Mutating a minibinder against RaiA

The target is ribosome-associated translation inhibitor RaiA, from Pseudomonadota.

Target sequence: METPLQISFRNMDPSEAVEANVREKASKLERFFDRITSCRVVIEAPHRHHHKGKLYNVRIDLTVPGKELVVTHSGPGNHAHEDVYVAIRDAFGAAARQLEDHARKIREA

Starting binder: QPDYGNLTSSQLFFGFYDDWKRTGNPFWIELMLESEEDAQKYGEPFESEEDKERYIRNAKEALAAQ

Predicted complex (target, then binder):
């Protein structure tokens, strides 16, 4: 991936497998969406005594010309979101939708 | 705006297909195929198995025509 990518882990040790998954998704995002200039991903493991239960939180900060797009995937009660890879999949889906919404607004202006 | 936190992978499958149909962007096909695998991993039923199979076939045929 030529675009700068920063991956951070909160409330968990870094994982090579999780990093590889994020890098693959970010590379595909760069391939299919123009003008991404930076990407930062923060993965937070669930806290044992937190009211959110067992859910991972994934935040994606994207920079495009003139705008920063921020996605936070913080789902409430879906068992699939206990799987970090599903949380990452869905966070990148939300990011892609914001990129499409941004591109559409520019086209219609 | 969809709230992904409330949708299953089997439900998101159809949403990602619709995103592909609306935009033509192959990124959505990648997510659609992943959501099918994840739905199977967690035993999530699809609303229509026939539509699921047809959508996968349509997406793969479109990619092959490029």
């Amino acid at each position: 991936m030529e675009t700068p990518l920063q991956i951070s882990f909160r409330n968990m040790d870094p994982s090579e497998a999780v990093e590889a998954n994020v890098r693959e998704k970010a590379s595909k995002l760069e391939r299919f969406f123009d003008r991404i200039t930076s990407c930062r991903v923060v993965i937070e493991a669930p806290h044992r005594h937190h009211h959110k239960g067992k859910l991972y939180n994934v935040r994606i900060d994207l920079t495009v010309p003139g705008k920063e797009l921020v996605v936070t995937h913080s789902g409430p009660g879906n068992h699939a979101h206990e799987d970090v890879y599903v949380a990452i999949r869905d966070a990148f889906g939300a990011a892609a939708r914001q990129l499409e919404d941004h591109a559409r607004k520019i086209r219609e202006a | 705006q969809p709230d992904y936190g409330n949708l299953t992978s089997s439900q998101l499958f159809f949403g990602f297909y619709d995103d592909w149909k609306r935009t033509g962007n192959p990124f959505w096909i990648e997510l659609m195929l992943e959501s099918e695998e994840d739905a199977q991993k967690y035993g999530e039923p699809f609303e229509s198995e026939e539509d699921k199979e047809r959508y996968i076939r349509n997406a793969k045929e479109a990619l092959a025509a490029q």

All structures and binding outcomes here are computed, with no experimental measurement behind them.

1. Problem: Binder D19 forms a salt bridge with target R97, while binder F27 and W28 pack against target F32 and A96, respectively, among other neighbours. How would D19I/F27M/W28F change the interaction? Solution: It would greatly weaken it, by prediction. No reliable complex emerges. Losing a charge pair, an aromatic ring and the tryptophan's hydrogen bond to target E100 could each contribute.

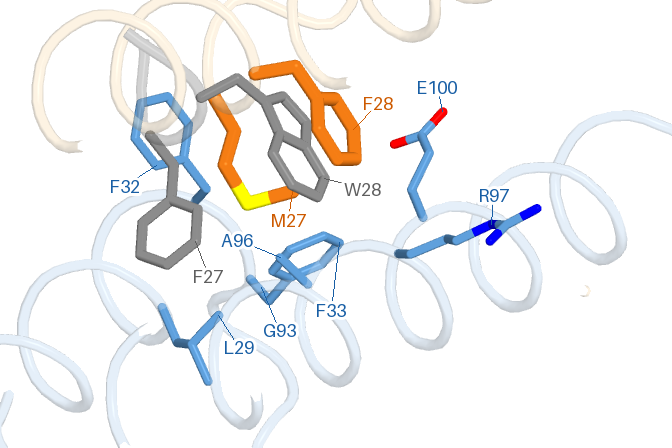
F27M/W28F near target F32, A96 and E100, with old side chains gray, new ones orange and target residues blue. Dashes in these pictures mark polar contacts in a single prediction; the discussion ignores those that don't recur across predictions.

2. Problem: Binder P2 touches target R97, F27 sits against target L29, F32 and F33, and binder Y42 hydrogen-bonds to target D83. Does P2Y/F27M/Y42W make the binder less sticky? Solution: Yes, far less in the model, which cannot place it confidently. Flexible methionine may suit the aromatic patch poorly, though F27M is not tested alone.

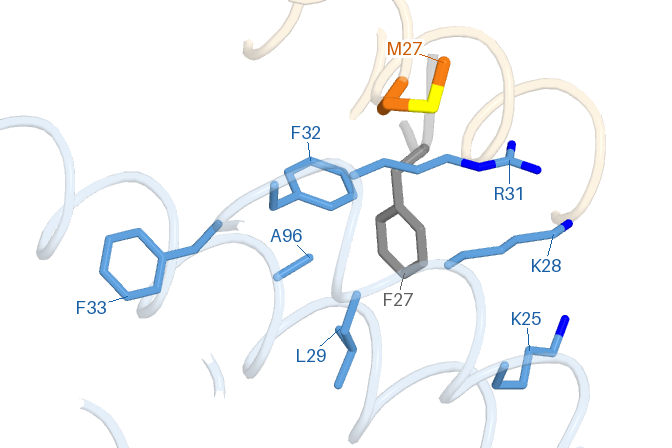
F27M beside target L29, F32 and F33.

3. Problem: Binder L12 grazes target R89 and D90, and binder E34 pairs with target K25. Rate L12A/E34D: helps, hurts, or neutral? Solution: It is predicted to help, and becomes the parent. Binder D34 keeps the salt bridge and, like binder F16, now packs against target R89, although two polar contacts with target D83 disappear. Shorter side chains may let the helices settle closer around the arginine.

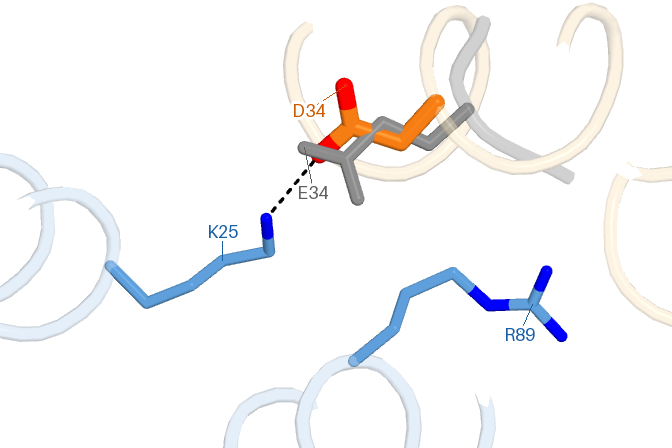
E34D with target K25 and R89.

4. Problem: Binder P2 rests on target R97, and binder T23 packs and hydrogen-bonds with target E100. What is the expected affinity change for P2I/T23S? Solution: None to speak of, so the parent stays. Isoleucine keeps the packing and serine the hydrogen bond, suggesting that the threonine methyl matters little. Polar contacts with target D83 return without evident benefit.

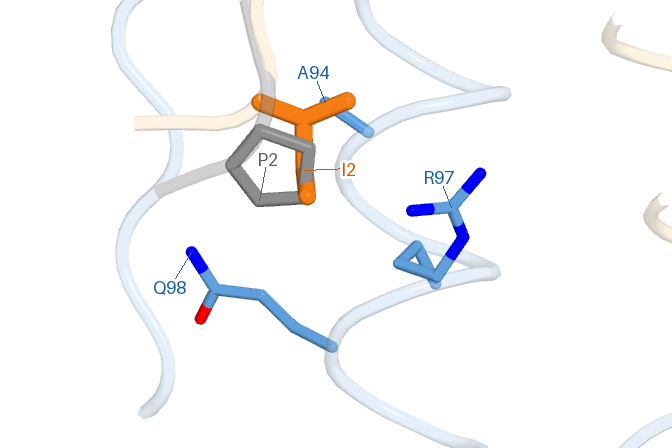
P2I near target A94, R97 and Q98.

5. Problem: Binder Y4 touches target D90 and hydrogen-bonds to target R97, while binder S35 lies against target R89. Does Y4E/S35Y enhance binding? Solution: No, it sharply reduces predicted binding. The binder shifts, its E4 finds no lasting partner, and its R22 loses a salt bridge to target E100. Binder Y35 reaches target D90, but its bulk may force the displacement.

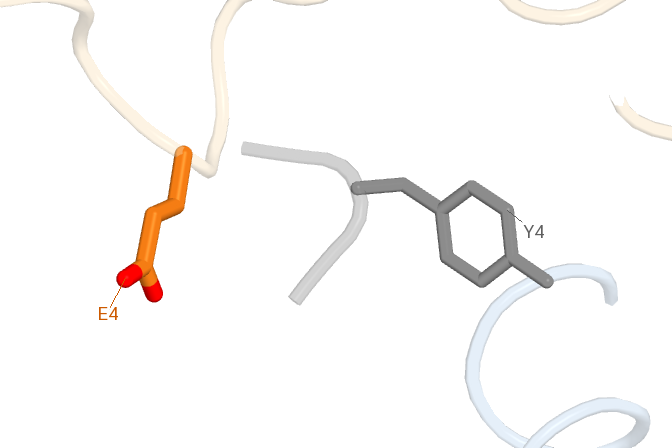
Y4E, with the two binders overlaid and no target residue close enough to draw.

6. Problem: Binder N25 hydrogen-bonds to the backbone of target F32, and binder Y42, in this parent, to that of target E82. Is binding better after N25P/Y42I, or not? Solution: Not. It is predicted to be much worse, with no dependable docking. Neither new side chain can donate those hydrogen bonds, and proline may distort the loop.

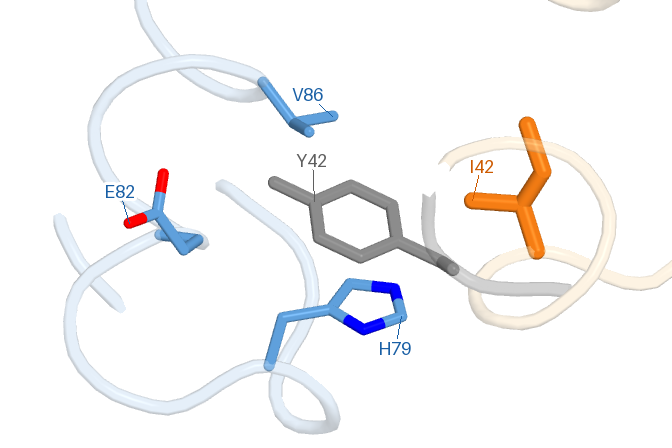
Y42I overlaid on the parent's pose, near target H79, E82 and V86.

7. Problem: Binder N25 touches target F32 and F33, binder W28 lies over target G93, A96, R97 and E100, and binder S35 meets target R89. How would N25M/W28Y/S35W change the interaction? Solution: It would weaken it severely, the model suggests, leaving no trustworthy pose. Methionine lacks asparagine's amide, tyrosine covers less surface than tryptophan, and a large ring at 35 may crowd the interface.

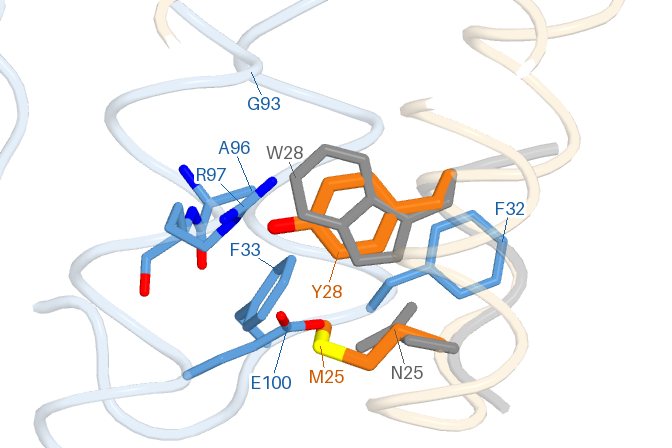
W28Y/N25M overlaid on the parent's pose, near target F32, F33, A96 and E100.

8. Problem: Binder P2 touches target R97, binder T23 hydrogen-bonds to target E100, and binder D38 pairs with target R89. Does P2Q/T23H/D38E make the binder less sticky? Solution: Yes, much less, as computed. Binder E38 keeps the salt bridge, but Q2 loses contact. Binder H23 packs against target E100 while binder R22 and W28 lose contacts there, so histidine may be crowding its neighbours.

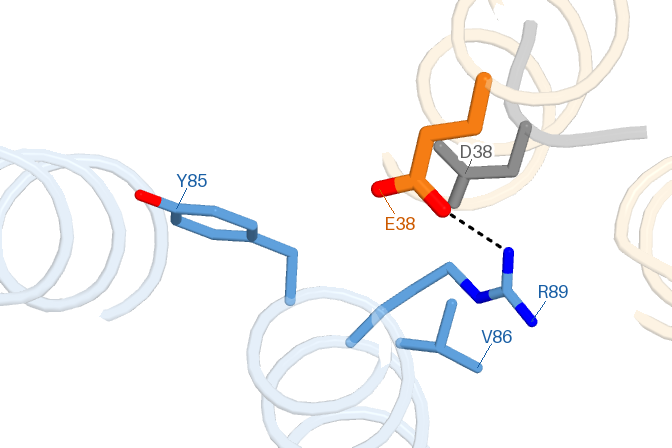
D38E near target Y85, V86 and R89.

9. Problem: Binder D3 brushes target H73, while binder L31 packs against target K25 and binder D34 pairs with its charge. Rate D3E/L31Q/D34P: helps, hurts, or neutral? Solution: It hurts badly in the prediction, and placement becomes uncertain. Proline removes the charge and probably disrupts the binder's second helix, while glutamine makes a nonpolar contact polar.

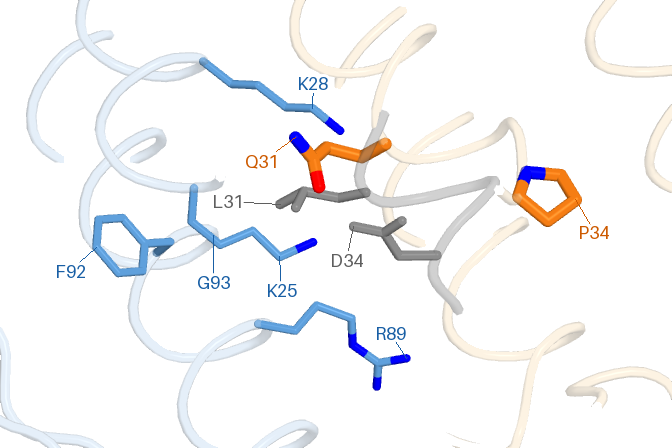
L31Q/D34P near target K25, R89 and F92.

10. Problem: Binder S9 hydrogen-bonds to target R89, binder D38 forms a salt bridge with it, and binder G15 has no stable contact. What is the expected affinity change for S9N/G15I/D38L? Solution: An increase, making this variant the parent. Binder N9 keeps the hydrogen bond, I15 grazes target R97, and binder L38 packs against target Y85 and V86. Binder S35 now hydrogen-bonds to target R89. Nonpolar packing may outweigh an exposed salt bridge, and replacing glycine may steady the first helix, but the effects cannot be separated.

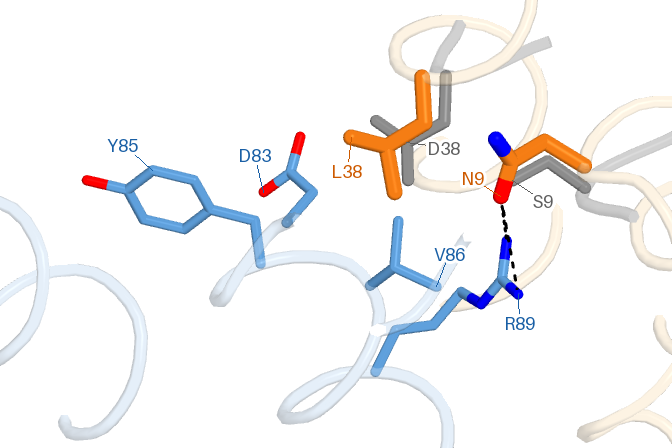
D38L/S9N with target Y85, V86 and R89.

11. Problem: Binder L7 makes no lasting contact, while binder F27 nestles among target K28, L29, F32, F33, F92 and A96. Does L7I/F27D enhance binding? Solution: No, predicted binding falls steeply and no convincing complex forms. The likely cause is aspartate, whose charge is costly to bury in a hydrophobic pocket.

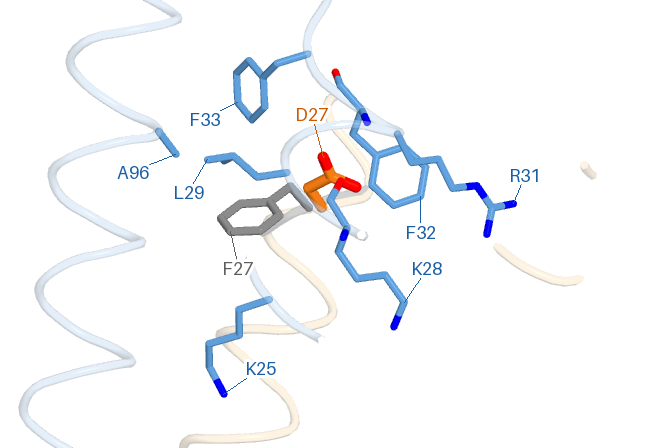
F27D overlaid on the parent's pose, near target L29, F32 and F33.

12. Problem: Binder P2, E36 and N58 have no stable target contacts in this parent. Is binding better after P2I/E36D/N58E, or not? Solution: Not better; it is modelled as essentially unchanged, and the parent stays. The replacements also make no lasting contact, which probably explains the tolerance.

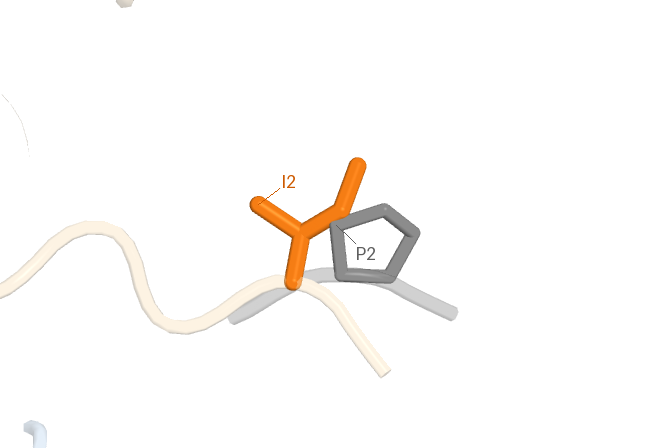
P2I, with no target residue close enough to draw.

13. Problem: Neither binder L7 nor S10 holds a contact with the target. How would L7Y/S10A change the interaction? Solution: It likely wouldn't, by prediction, so neither mutation is kept. Even the larger tyrosine finds no partner.

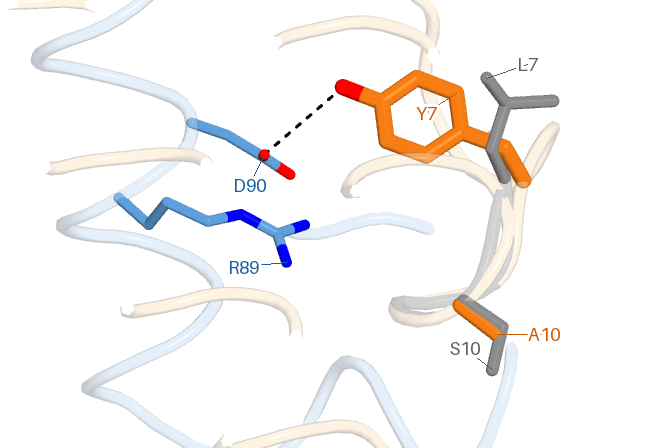
L7Y/S10A near target R89 and D90.

14. Problem: Binder P2 and S10 both lack steady partners on the target. Does P2I/S10A make the binder less sticky? Solution: No, it is computed to be about equally sticky, and the parent remains. Binder I2 only skims target R97, apparently too lightly to matter.

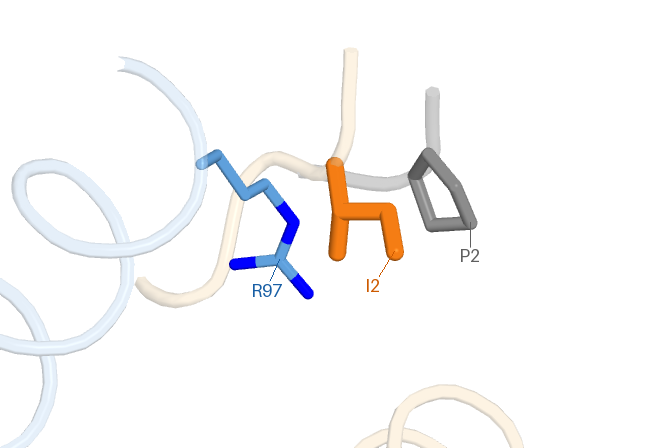
P2I beside target R97.

15. Problem: Binder D19 pairs with target R97, binder P26 touches target F32, and binder W28 covers target G93 and A96. Rate D19P/P26I/W28T: helps, hurts, or neutral? Solution: It is predicted to hurt greatly, with no reliable pose. Threonine cannot match tryptophan's broad face, and proline at 19 removes the salt bridge and may kink the first helix.

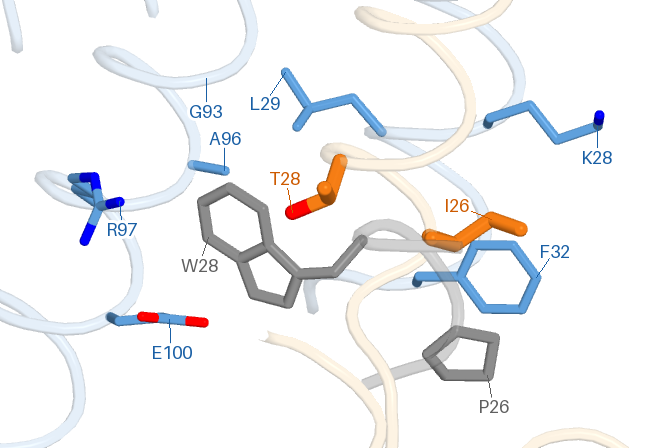
W28T/P26I overlaid on the parent's pose, near target F32, A96 and E100.

16. Problem: Binder G5 makes a backbone hydrogen bond to target N78, binder F27 fills the hydrophobic pocket, and binder L38 touches target Y85 and V86. What is the expected affinity change for G5P/F27L/L38D? Solution: A large decrease. The binder shifts, its P5 and D38 lose contact, and its L27 misses target L29, F92 and A96. Leucine may fill the pocket too poorly; aspartate at 38, present in earlier parents, is unlikely to be the whole cause.

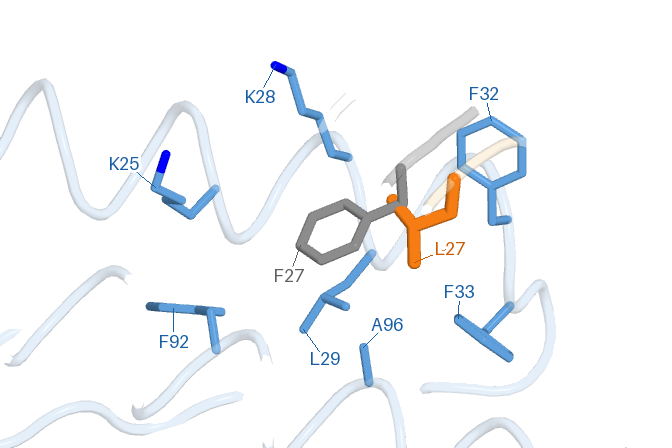
F27L near target L29, F32, F33 and F92.

17. Problem: Binder T23 brushes target E100, binder P26 touches target F32, and binder L31 packs against target K25 and R89. Does T23Y/P26F/L31Q enhance binding? Solution: No, it greatly reduces modelled binding, leaving the placement unresolved. Two new rings may crowd the turn between helices, and glutamine may pack less well against the lysine and arginine stems.

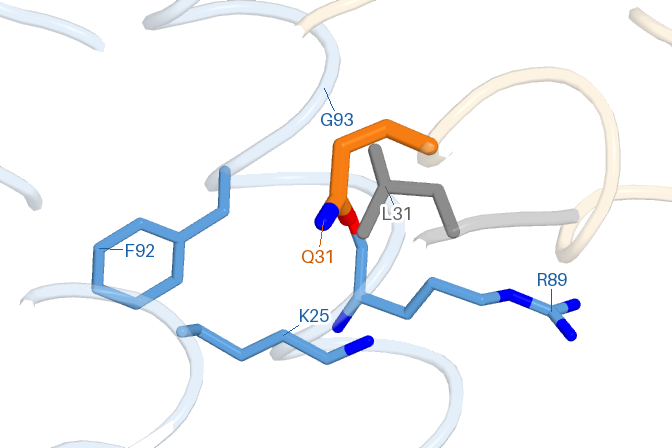
L31Q near target K25, R89 and F92.

18. Problem: Binder P2 and D51 make no persistent target contact. Is binding better after P2I/D51L, or not? Solution: Not better; the prediction hardly moves, and the parent stays. Binder I2 gains packing against target R97 while binder L31 loses it against target R89, possibly an even trade. Binder L51 remains out of contact.

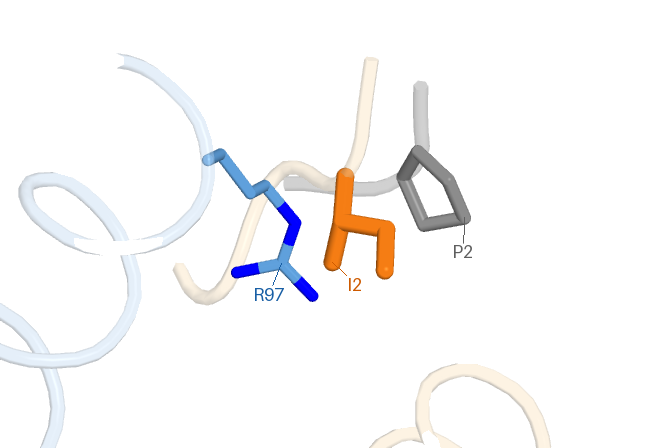
P2I next to target R97.

The best design is variant 10, which carries S9N/L12A/G15I/E34D/D38L and has a confidently modelled interface, with better predicted binding than the start.

Final binder: QPDYGNLTNSQAFFIFYDDWKRTGNPFWIELMLDSEELAQKYGEPFESEEDKERYIRNAKEALAAQ

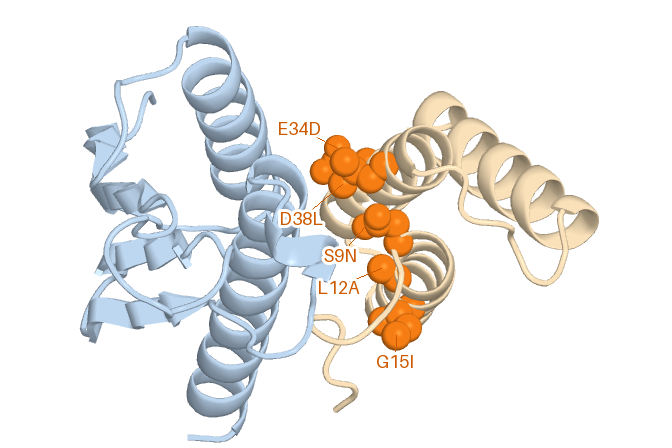
The final complex, with the target pale blue, the binder pale orange and side chains that differ from the start as orange spheres.

The predictions favor an aromatic core: binder F27 in the pocket of target L29, F32, F33, F92 and A96, and binder W28 across target G93 to E100. Every variant replacing either fares far worse, though always alongside other mutations. Leucines suit binder 31, against target K25 and R89, and binder 38, against target Y85 and V86.

Around this core, the models favor complementary polar groups. Binder D19, E30 and D34 pair with target R97, K28 and K25, and binder R22 and K41 with target E100 and D83. Binder N9 and S35 hydrogen-bond to target R89, and binder N25 to the backbone of target F32.

The predictions argue against a charge at binder 27, bulky rings at 23 and 35, prolines within the contacting helices, and giving up Y4, N25 or P26, although all these changes come in combinations. The substitutions at binder 10, 36, 51 and 58, along with P2I and L7Y, offer no computed gain.